# Redesigning an antibody Fv against a Planctomycetota cupin

Target, a cupin from Planctomycetota: MTISLVEFEPHATVEPHSHPHEQMGILLTGNLTFVIAGESHPVHAGGMWRIPGGVEHSAIAGSEAVQAIDIFHPVRADYQ

Starting Fv, with VH and VL each numbered sequentially: VH: QVQLVQSGAEVKKPGSSVKVSCKASGGTFTSYLIHWVRQAPGQGLEWIGRILPKDGGTNYNQKFKGRATITADKSTSTAYMELSSLRSEDTAVYYCAREEDDDNPSFGYWGQGTLVTVSS VL: QIQLTQSPSSLSASVGDRVTITCSASSSISFLYWYQQKPGKAPKAWIYYANNLESGVPSRFSGSGSGTDYTLTISSLQPEDFATYYCQQISSTSSTFGGGTKVEIK

Predicted complex (target, then binder):
């Protein structure tokens, strides 16, 4: 299991991608909208998400800087 | 409610510059992207660039890089787009637009448009 | 830079017809939007994130697609739907509009 602190500048985007790891997380500050398998999911502080492994997703930060905790299972060797 | 009010129509000669203003009211100015879009007569929409007023950060359509300058004055809640070295093909209606909200980055608010005519 | 190609560039249809407009991106995107524009007016935001209707947009409109291929569909065309429709992508550093699709009365 890999746990990381992630930060985005306001209006930053994460381009569509996928990975084999299941991804979960919690939003600490700001707001973030995910597109997961073509469906949009706005998330505000205290909100959580789960993205099954292999599912295409992307994200965009709103008007505030984002801090979030990302959790991957199994471990993301490419992060360590 | 958010409103965007643009400066009036302009007639310019080739080789000159134009600066169009976009005054925002009814919402937070500094935290939302302000975009500039133009539309030549009978033609489609063309994105020029955008600014985040909070930090002044800009991005431009490569077609206009070197000719377009987008700025913002936080004290007056006003964005500006200046286009230099004008040519007849720059004749268009110029719009400013703002994102709808934090959850929807579509351009939900538009200025009324500013006609810029470039003629010799 | 991402290019968006709309098809058709124009179409003629009758009230009650089903209308489909396509938008193809030069590379994969996930932030596609649609706008309606009537002559002499600024565009109106119409569909966001490919398939979400803006407030006040009638349920006869729908959007679909992912990756590079997107559609806007009007299930039963009404007189007020005659307009030009634009697709748009928004990324962190740029935005691109499609060339537009003009929907005209037959």
């Amino acid at each position: 299991m890999t746990i990381s602190l992630v930060e985005f500048e306001p209006h930053a985007t994460v381009e569509p991608h996928s990975h084999p790891h299941e991804q979960m997380g919690i939003l600490l500050t700001g707001n973030l909208t995910f597109v997961i398998a073509g469906e949009s999911h706005p998330v505000h502080a205290g909100g959580m998400w789960r993205i099954p492994g292999g599912v295409e997703h992307s994200a965009i930060a709103g008007s505030e800087a984002v801090q979030a905790i990302d959790i991957f299972h199994p471990v993301r060797a490419d992060y360590q | 409610q958010v409103q965007l009010v643009q400066s009036g129509a302009e007639v310019k000669k080739p080789g000159s510059s134009v600066k169009v203003s976009c005054k925002a009211s009814g919402g937070t100015f500094t935290s939302y992207l302000i975009h500039w879009v133009r539309q030549a007569p009978g033609q489609g929409l063309e994105w020029i660039g955008r600014i985040l007023p909070k930090d002044g950060g800009t991005n431009y359509n490569q077609k206009f890089k070197g000719r377009a300058t987008i700025t913002a004055d936080k004290s007056t809640s006003t964005a500006y787009m200046e286009l230099s070295s004008l040519r007849s093909e720059d004749t268009a209606v110029y719009y400013c637009a703002r994102e709808e909200d934090d959850d929807n980055p579509s351009f939900g608010y538009w200025g009324q448009g500013t006609l810029v005519t470039v003629s010799s | 830079q991402i290019q968006l190609t709309q098809s058709p560039s124009s179409l003629s249809a009758s009230v009650g017809d089903r209308v489909t407009i396509t938008c193809s991106a030069s590379s994969s995107i996930s932030f596609l939007y649609w706008y309606q524009q009537k002559p002499g007016k600024a565009p109106k935001a119409w569909i966001y994130y490919a398939n979400n209707l803006e407030s006040g947009v009638p349920s006869r409109f729908s959007g679909s697609g992912s990756g590079t291929d997107y559609t806007l569909t009007i299930s039963s065309l009404q007189p007020e739907d005659f307009a030009t429709y634009y697709c748009q992508q928004i990324s962190s550093t740029s935005s691109t509009f499609g060339g537009g699709t003009k929907v005209e009365i037959k």

All structures and outcomes were computed rather than measured, with each substitution's effect inferred from how a model rated the predicted interface.

## Mutant 1

VH Y32S+L33Q+D102N was combined with VL N52Y. In the starting design, VH Tyr32 lay against target Ser63, VH Leu33 against target His11, and VH Asp102 hydrogen-bonded to target Asn31 and Ser63. VL Asn52 hydrogen-bonded to target Ser40.

Predicted affinity was far lower, so the starting design remained the current lead. No reliable binding mode emerged, and the loss could not be assigned to any one substitution.

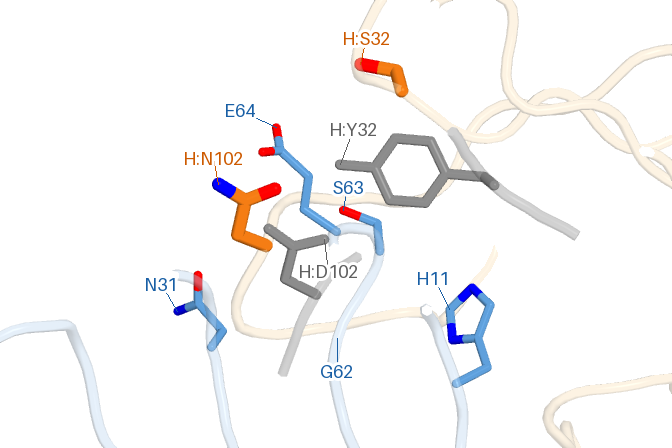
VH D102N and Y32S near target His11, Asn31 and Ser63, with old side chains gray, new ones orange and target residues blue. In every panel, a dashed line is a polar contact in that particular model; the text goes by what most predictions agree on, which may be fewer bonds.

## Mutant 2

This mutant carried VH L33S+E99D+P105L and VL E54Q. VH Leu33 and Glu99 had met target His11 through packing and a hydrogen bond, respectively. VH Pro105 rested on target Ile60, while VL Glu54 had no persistent contact.

The set was computed to be strongly favorable and became the current lead. VH Ser33 now hydrogen-bonded to His11, which VH Asp99 only grazed, and VH Arg50 packed against the same histidine. VH Leu105 covered target Ile60 and Gly62. A better fit around the imidazole and broader nonpolar packing may both have helped, though neither was tested alone.

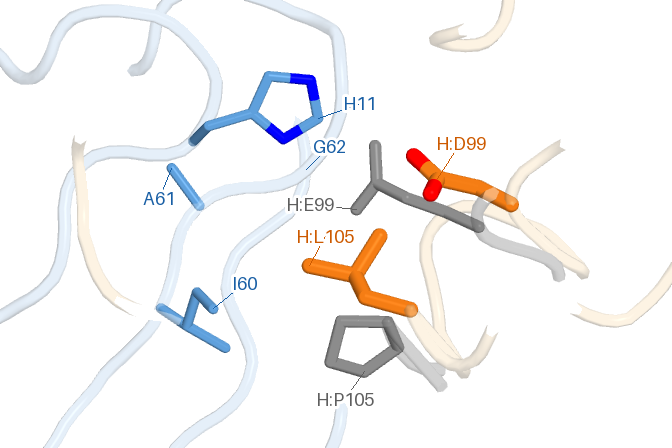
VH P105L and E99D with target His11, Ile60 and Gly62.

## Mutant 3

VH R50G accompanied VL I29Y+Y49N+N51E. VH Arg50 had flanked target His11. In VL, Ile29 grazed target Pro16, Tyr49 lay across target Thr33 and Ser40, and Asn51 hydrogen-bonded to the backbone of target Gly38.

The combination was computed to be highly unfavorable and was dropped. The Fv could not be placed with confidence, perhaps because large packing side chains had been removed from both chains.

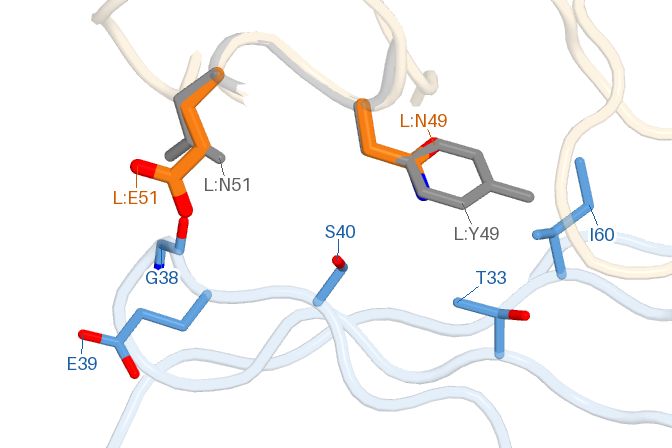
VL Y49N and N51E, overlaid on the current lead's pose, near target Thr33, Gly38 and Ser40.

## Mutant 4

Next came VH Y32L+L52N with VL S30A. VH Tyr32 had only brushed target Ser63, VH Leu52 contacted target Pro10 and Ser63, and VL Ser30 hydrogen-bonded to target Ser58.

Predicted affinity was essentially unchanged, and the current lead stayed. VH Leu32 packed against Ser63, VH Asn52 bonded to that serine's backbone, and VL Ala30 met target Pro16. Gains and losses may have cancelled, or each may have mattered little.

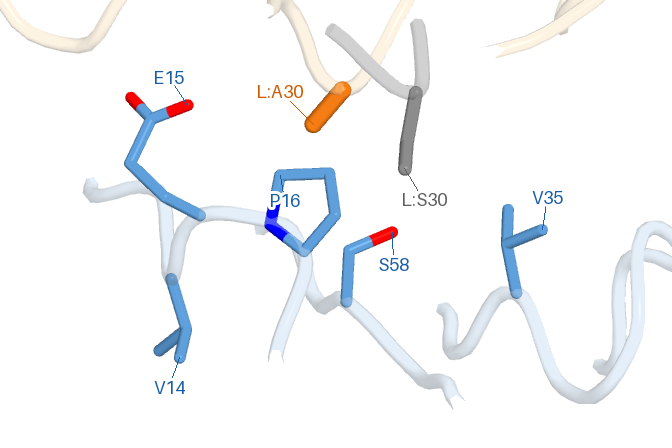
VL S30A beside target Pro16, Val35 and Ser58.

## Mutant 5

VH T28S+S33T+S106T exchanged serines and threonines. Of the original residues, only VH Ser33 had a steady contact, its hydrogen bond to target His11.

Predicted affinity came out much lower, and the mutant was set aside. VH Thr33 kept the bond and also packed against His11, but VH Asp102 lost contact with target Gly62 and VL Asn52 lost its bond to target Ser40. The extra methyl may have nudged the Fv out of position, although the other substitutions could also be responsible.

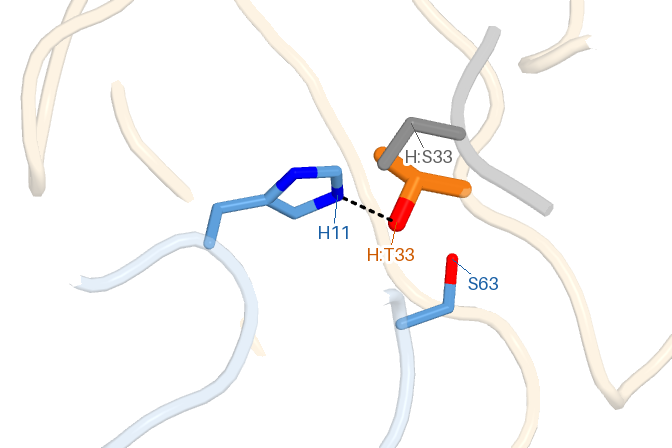
VH S33T with target His11 and Ser63.

## Mutant 6

VL S30A was now made alone, removing the hydroxyl that bonded to target Ser58.

The substitution was computed to be neutral and was not retained. VL Ala30 again lay against target Pro16, and VL Phe31 picked up target Thr13. The hydrogen bond therefore seemed dispensable, or replaceable by modest packing.

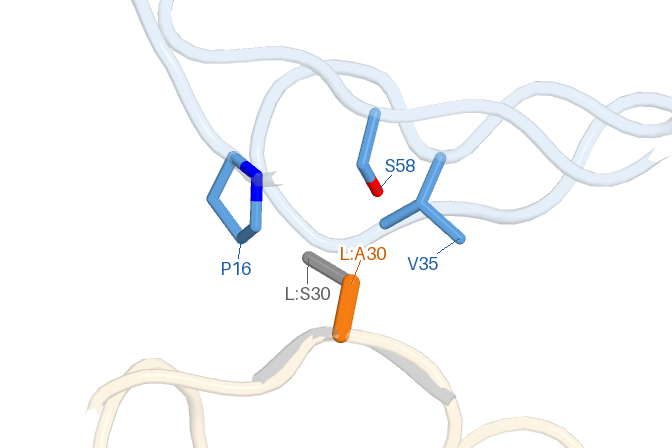
VL S30A among target Pro16, Val35 and Ser58.

## Mutant 7

VH D103N was joined by VL S30L+F31T+I90L. VH Asp103 had hydrogen-bonded to target Asn31 and His44 and contacted target Pro42. In VL, Ser30 bonded to target Ser58, Phe31 spread over target Val35, Ser58, Ala59 and Ile60, and Ile90 skimmed target Thr13.

With far lower predicted affinity, this mutant was discarded. It gave no trustworthy complex. Threonine could hardly cover the largely nonpolar patch beneath the phenyl ring, a plausible cause that was never isolated.

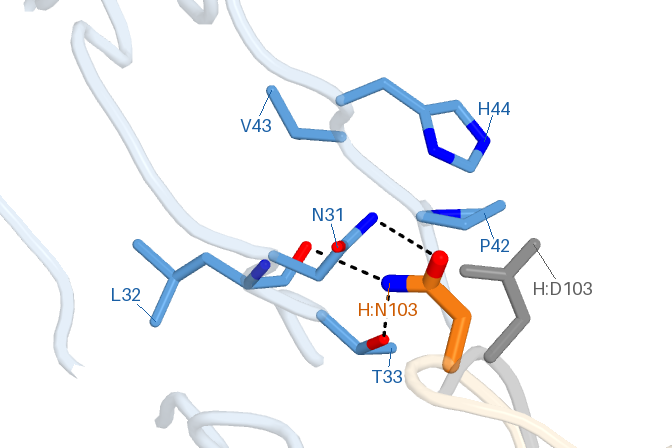
VH D103N near target Asn31, Pro42 and His44.

## Mutant 8

The substitutions were VH L52M+K54R and VL N51Q. VH Leu52 had touched target Pro10 and Ser63, VH Lys54 formed a salt bridge with target Glu64, and VL Asn51 bonded to the backbone of target Gly38.

Together they were computed to be unfavorable, leaving the current lead in place. The salt bridge and backbone bond survived, while VH Met52 lay against target Pro10 and His11. Target Ser63 gained bonds to VH Ser33 and Asp99 but lost its side-chain bond to VH Asp102, suggesting that the longer side chains had shifted the fit around this target loop.

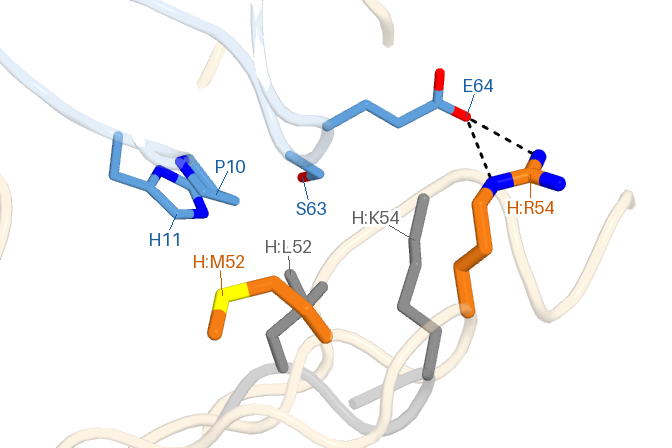
VH L52M and K54R with target Pro10, His11, Ser63 and Glu64.

## Mutant 9

VH D55N was paired with VL Y49V+T93S. VL Tyr49 had covered target Thr33 and Ser40, whereas neither VH Asp55 nor VL Thr93 made a lasting contact.

Predicted affinity was higher, and all three substitutions were carried forward. VL Val49 still met Ser40, and VH Asn55 just reached target Pro10. VL Ser30 gained packing with target Val35, and VL Phe31 with target Thr13, although VL Asn52 lost its bond to Ser40. The smaller valine may have let VL settle against the strands, but its share of the gain was not separated.

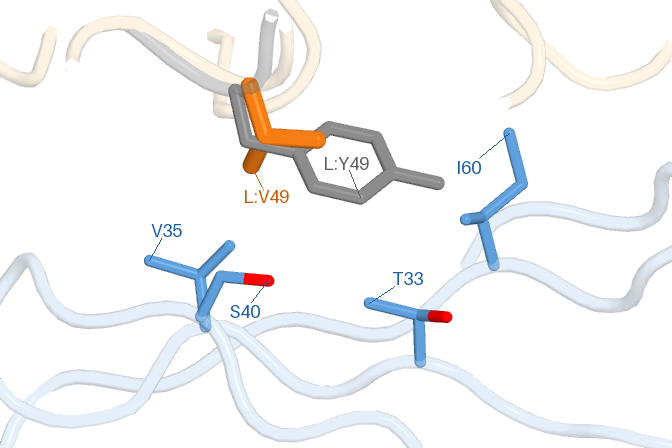
VL Y49V near target Thr33, Val35, Ser40 and Ile60.

## Mutant 10

VH D102Q replaced the aspartate that packed against target Asn31 and Gly62 and hydrogen-bonded to both the backbone and side chain of target Ser63.

This was computed to be very unfavorable and was not kept. VH Gln102 preserved the backbone bond but lost the one to the hydroxyl, along with the Gly62 contact. Either the added length or the missing charge could have spoiled the fit.

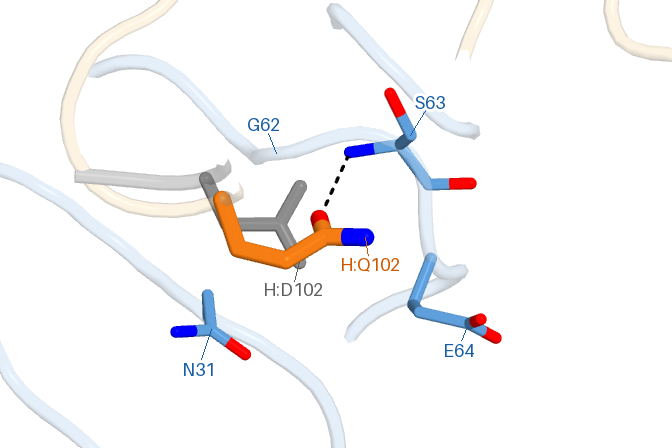
VH D102Q beside target Asn31, Gly62 and Ser63.

## Mutant 11

VL L32V shortened a residue with no sustained target contact.

The change was computed to be favorable, making this mutant the current lead. VL Val32 did not engage the target either, so the contacts offered no explanation. An indirect effect on the loop carrying neighbouring VL Phe31 was one possibility.

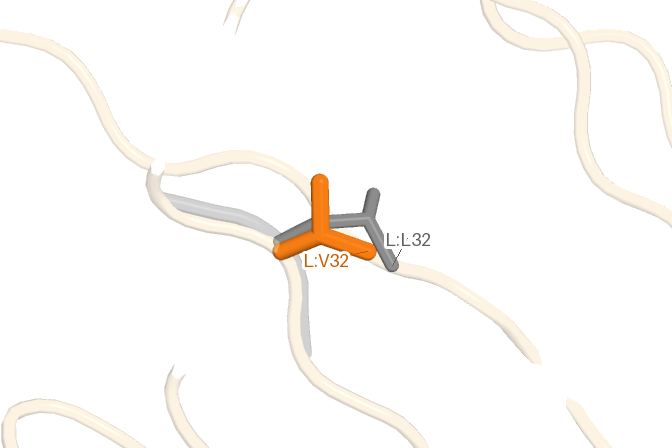
VL L32V, with no target residue near enough to be drawn.

## Mutant 12

VH S33N+R50G+D102Y came with VL S28N. VH Ser33 and Arg50 had held target His11, VH Asp102 engaged target Asn31, Gly62 and Ser63, and VL Ser28 lightly touched target Pro16.

Far lower predicted affinity ruled the mutant out. No dependable pose was found, possibly because the partners of His11 and of the Ser63 loop had been disturbed together.

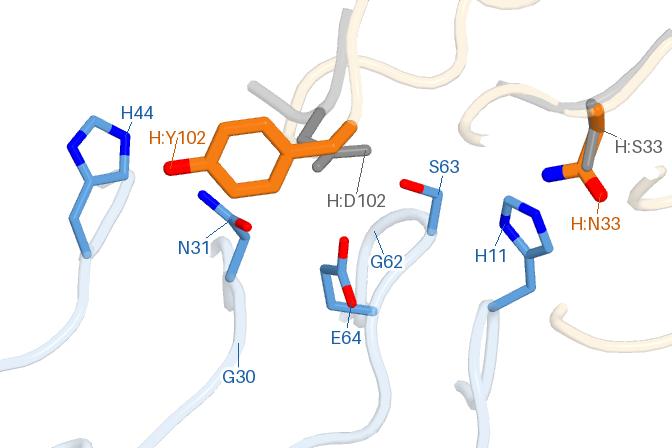
VH D102Y and S33N, superimposed on the current lead's pose, near target His11, Asn31 and Ser63.

## Mutant 13

VL S30M altered the serine that lay against target Val35 and bonded to target Ser58.

On its own, it was computed to be severely unfavorable, and the current lead stood. The binding mode became uncertain. Since alanine had been tolerated in an earlier lead, methionine's bulk was a likelier cause than the missing hydroxyl. VL Leu30 may have posed the same problem in mutant 7.

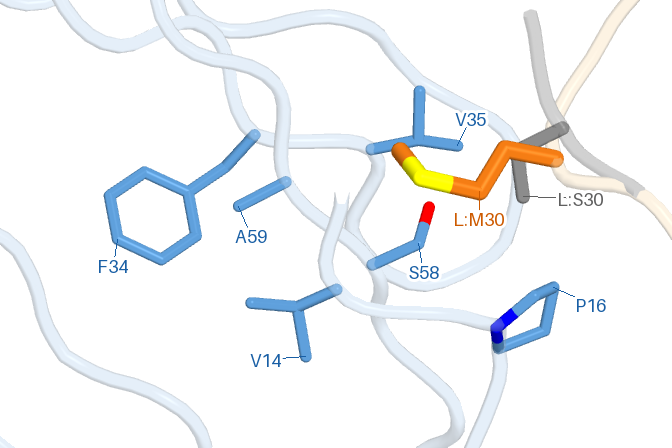
VL S30M, laid onto the current lead's pose, near target Pro16, Val35 and Ser58.

## Mutant 14

VH S33I was combined with VL V49Y+S95T. VH Ser33 had bonded to target His11, VL Val49 contacted target Ser40, and VL Ser95 had no regular partner on the target.

Predicted affinity was much lower, and nothing was carried forward. The complex could not be modelled reliably. VL Tyr49 had allowed a defined pose in earlier leads, so suspicion fell more on the branched, nonpolar VH Ile33, though it was not tested alone.

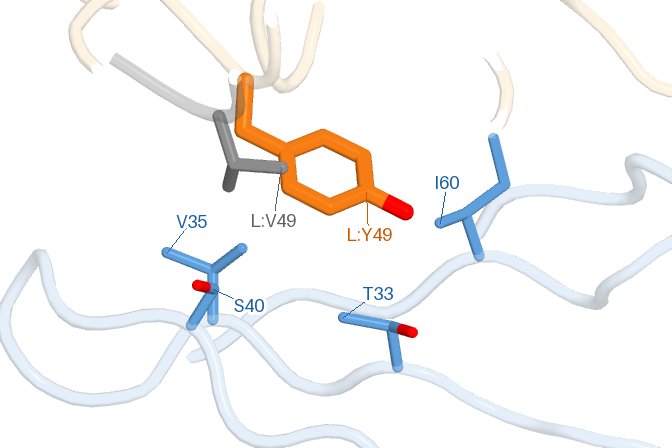
VL V49Y with target Thr33, Val35, Ser40 and Ile60.

## Mutant 15

VH D102E added a methylene to the acidic side chain that engaged target Asn31, Gly62 and Ser63.

The result was a far lower predicted affinity, so aspartate stayed. VH Glu102 made only a hydrogen bond from its backbone to Asn31, and VH Lys54 lost its bond to the Ser63 backbone. Taken with glutamine, this suggested that charge alone was insufficient and that the site suited aspartate's short reach.

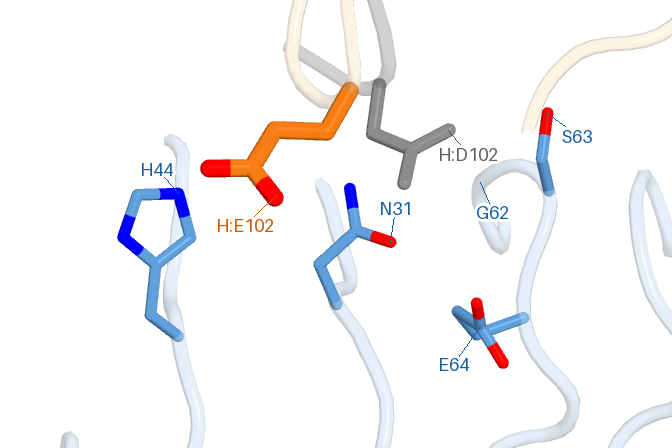
VH D102E near target Asn31, Gly62 and Ser63.

## Mutant 16

VH S33I+D102E+G108A was tested with VL N52K. VH Ser33 had bonded to target His11 and VH Asp102 to target Ser63. VH Gly108 lacked a steady contact, and VL Asn52 merely grazed target Ser40.

The set was computed to be strongly unfavorable and was dropped. No convincing pose remained. VH D102E had been damaging by itself and probably contributed, while the other substitutions' effects were unresolved.

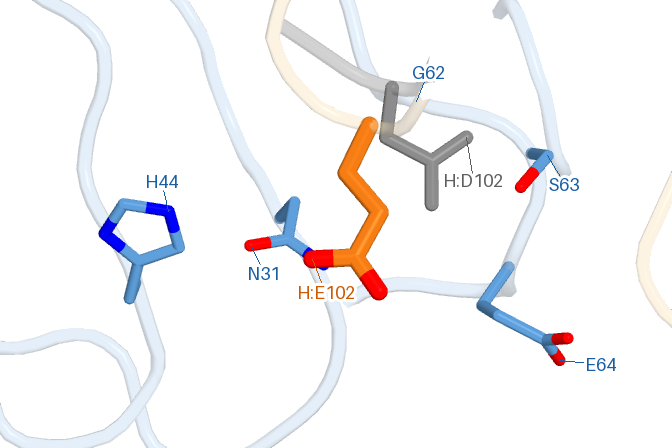
VH D102E with target Asn31, His44, Gly62 and Ser63.

## The best design and what the predictions favor

Mutant 11 was the best design overall: VH: QVQLVQSGAEVKKPGSSVKVSCKASGGTFTSYSIHWVRQAPGQGLEWIGRILPKNGGTNYNQKFKGRATITADKSTSTAYMELSSLRSEDTAVYYCARDEDDDNLSFGYWGQGTLVTVSS VL: QIQLTQSPSSLSASVGDRVTITCSASSSISFVYWYQQKPGKAPKAWIYVANNLQSGVPSRFSGSGSGTDYTLTISSLQPEDFATYYCQQISSSSSTFGGGTKVEIK

It carried VH L33S+D55N+E99D+P105L and VL L32V+Y49V+E54Q+T93S. Its predicted affinity was far higher than the starting design's, and its interface was modelled with moderate confidence.

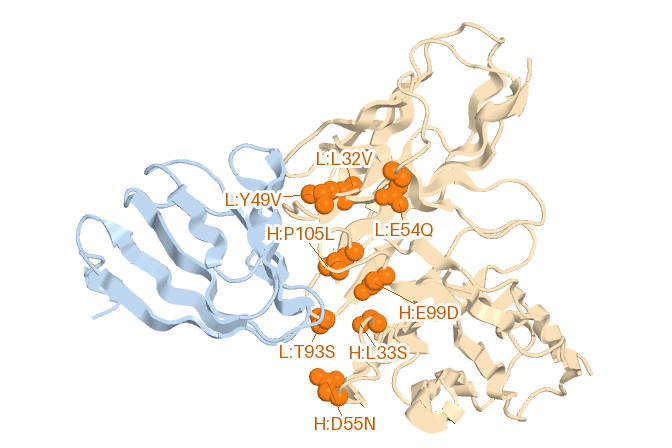
The final complex, with the target pale blue, the binder pale orange and side chains that differ from the start as orange spheres.

In VH, the predictions favored short polar side chains at two places: Asp102 against target Asn31 and the Gly62–Ser63 loop, and Ser33, accompanied by Arg50, at target His11. Only the Asp102 preference was established by single substitutions. Around these, VH Lys54 supplied a positive charge for target Glu64, VH Asp103 bonded to target His44, and VH Leu52 covered target Pro10.

On the target's strands, the favored designs offered nonpolar cover, with VL Phe31 over target Thr13, Val35 and Ser58 to Ile60, and VH Leu105 on Ile60. They also had a small residue at VL position 30, valines at VL 32 and 49, and hydrogen bonds from VL Asn51 to target Gly38 and from VL Ser92 to target Thr13.

The predictions argued most clearly against lengthening VH Asp102, even with its charge preserved, and against bulk at VL 30. More tentatively, since these changes came only in combinations, they discouraged enlarging VH Ser33 or removing VH Arg50 or the VL Phe31 ring.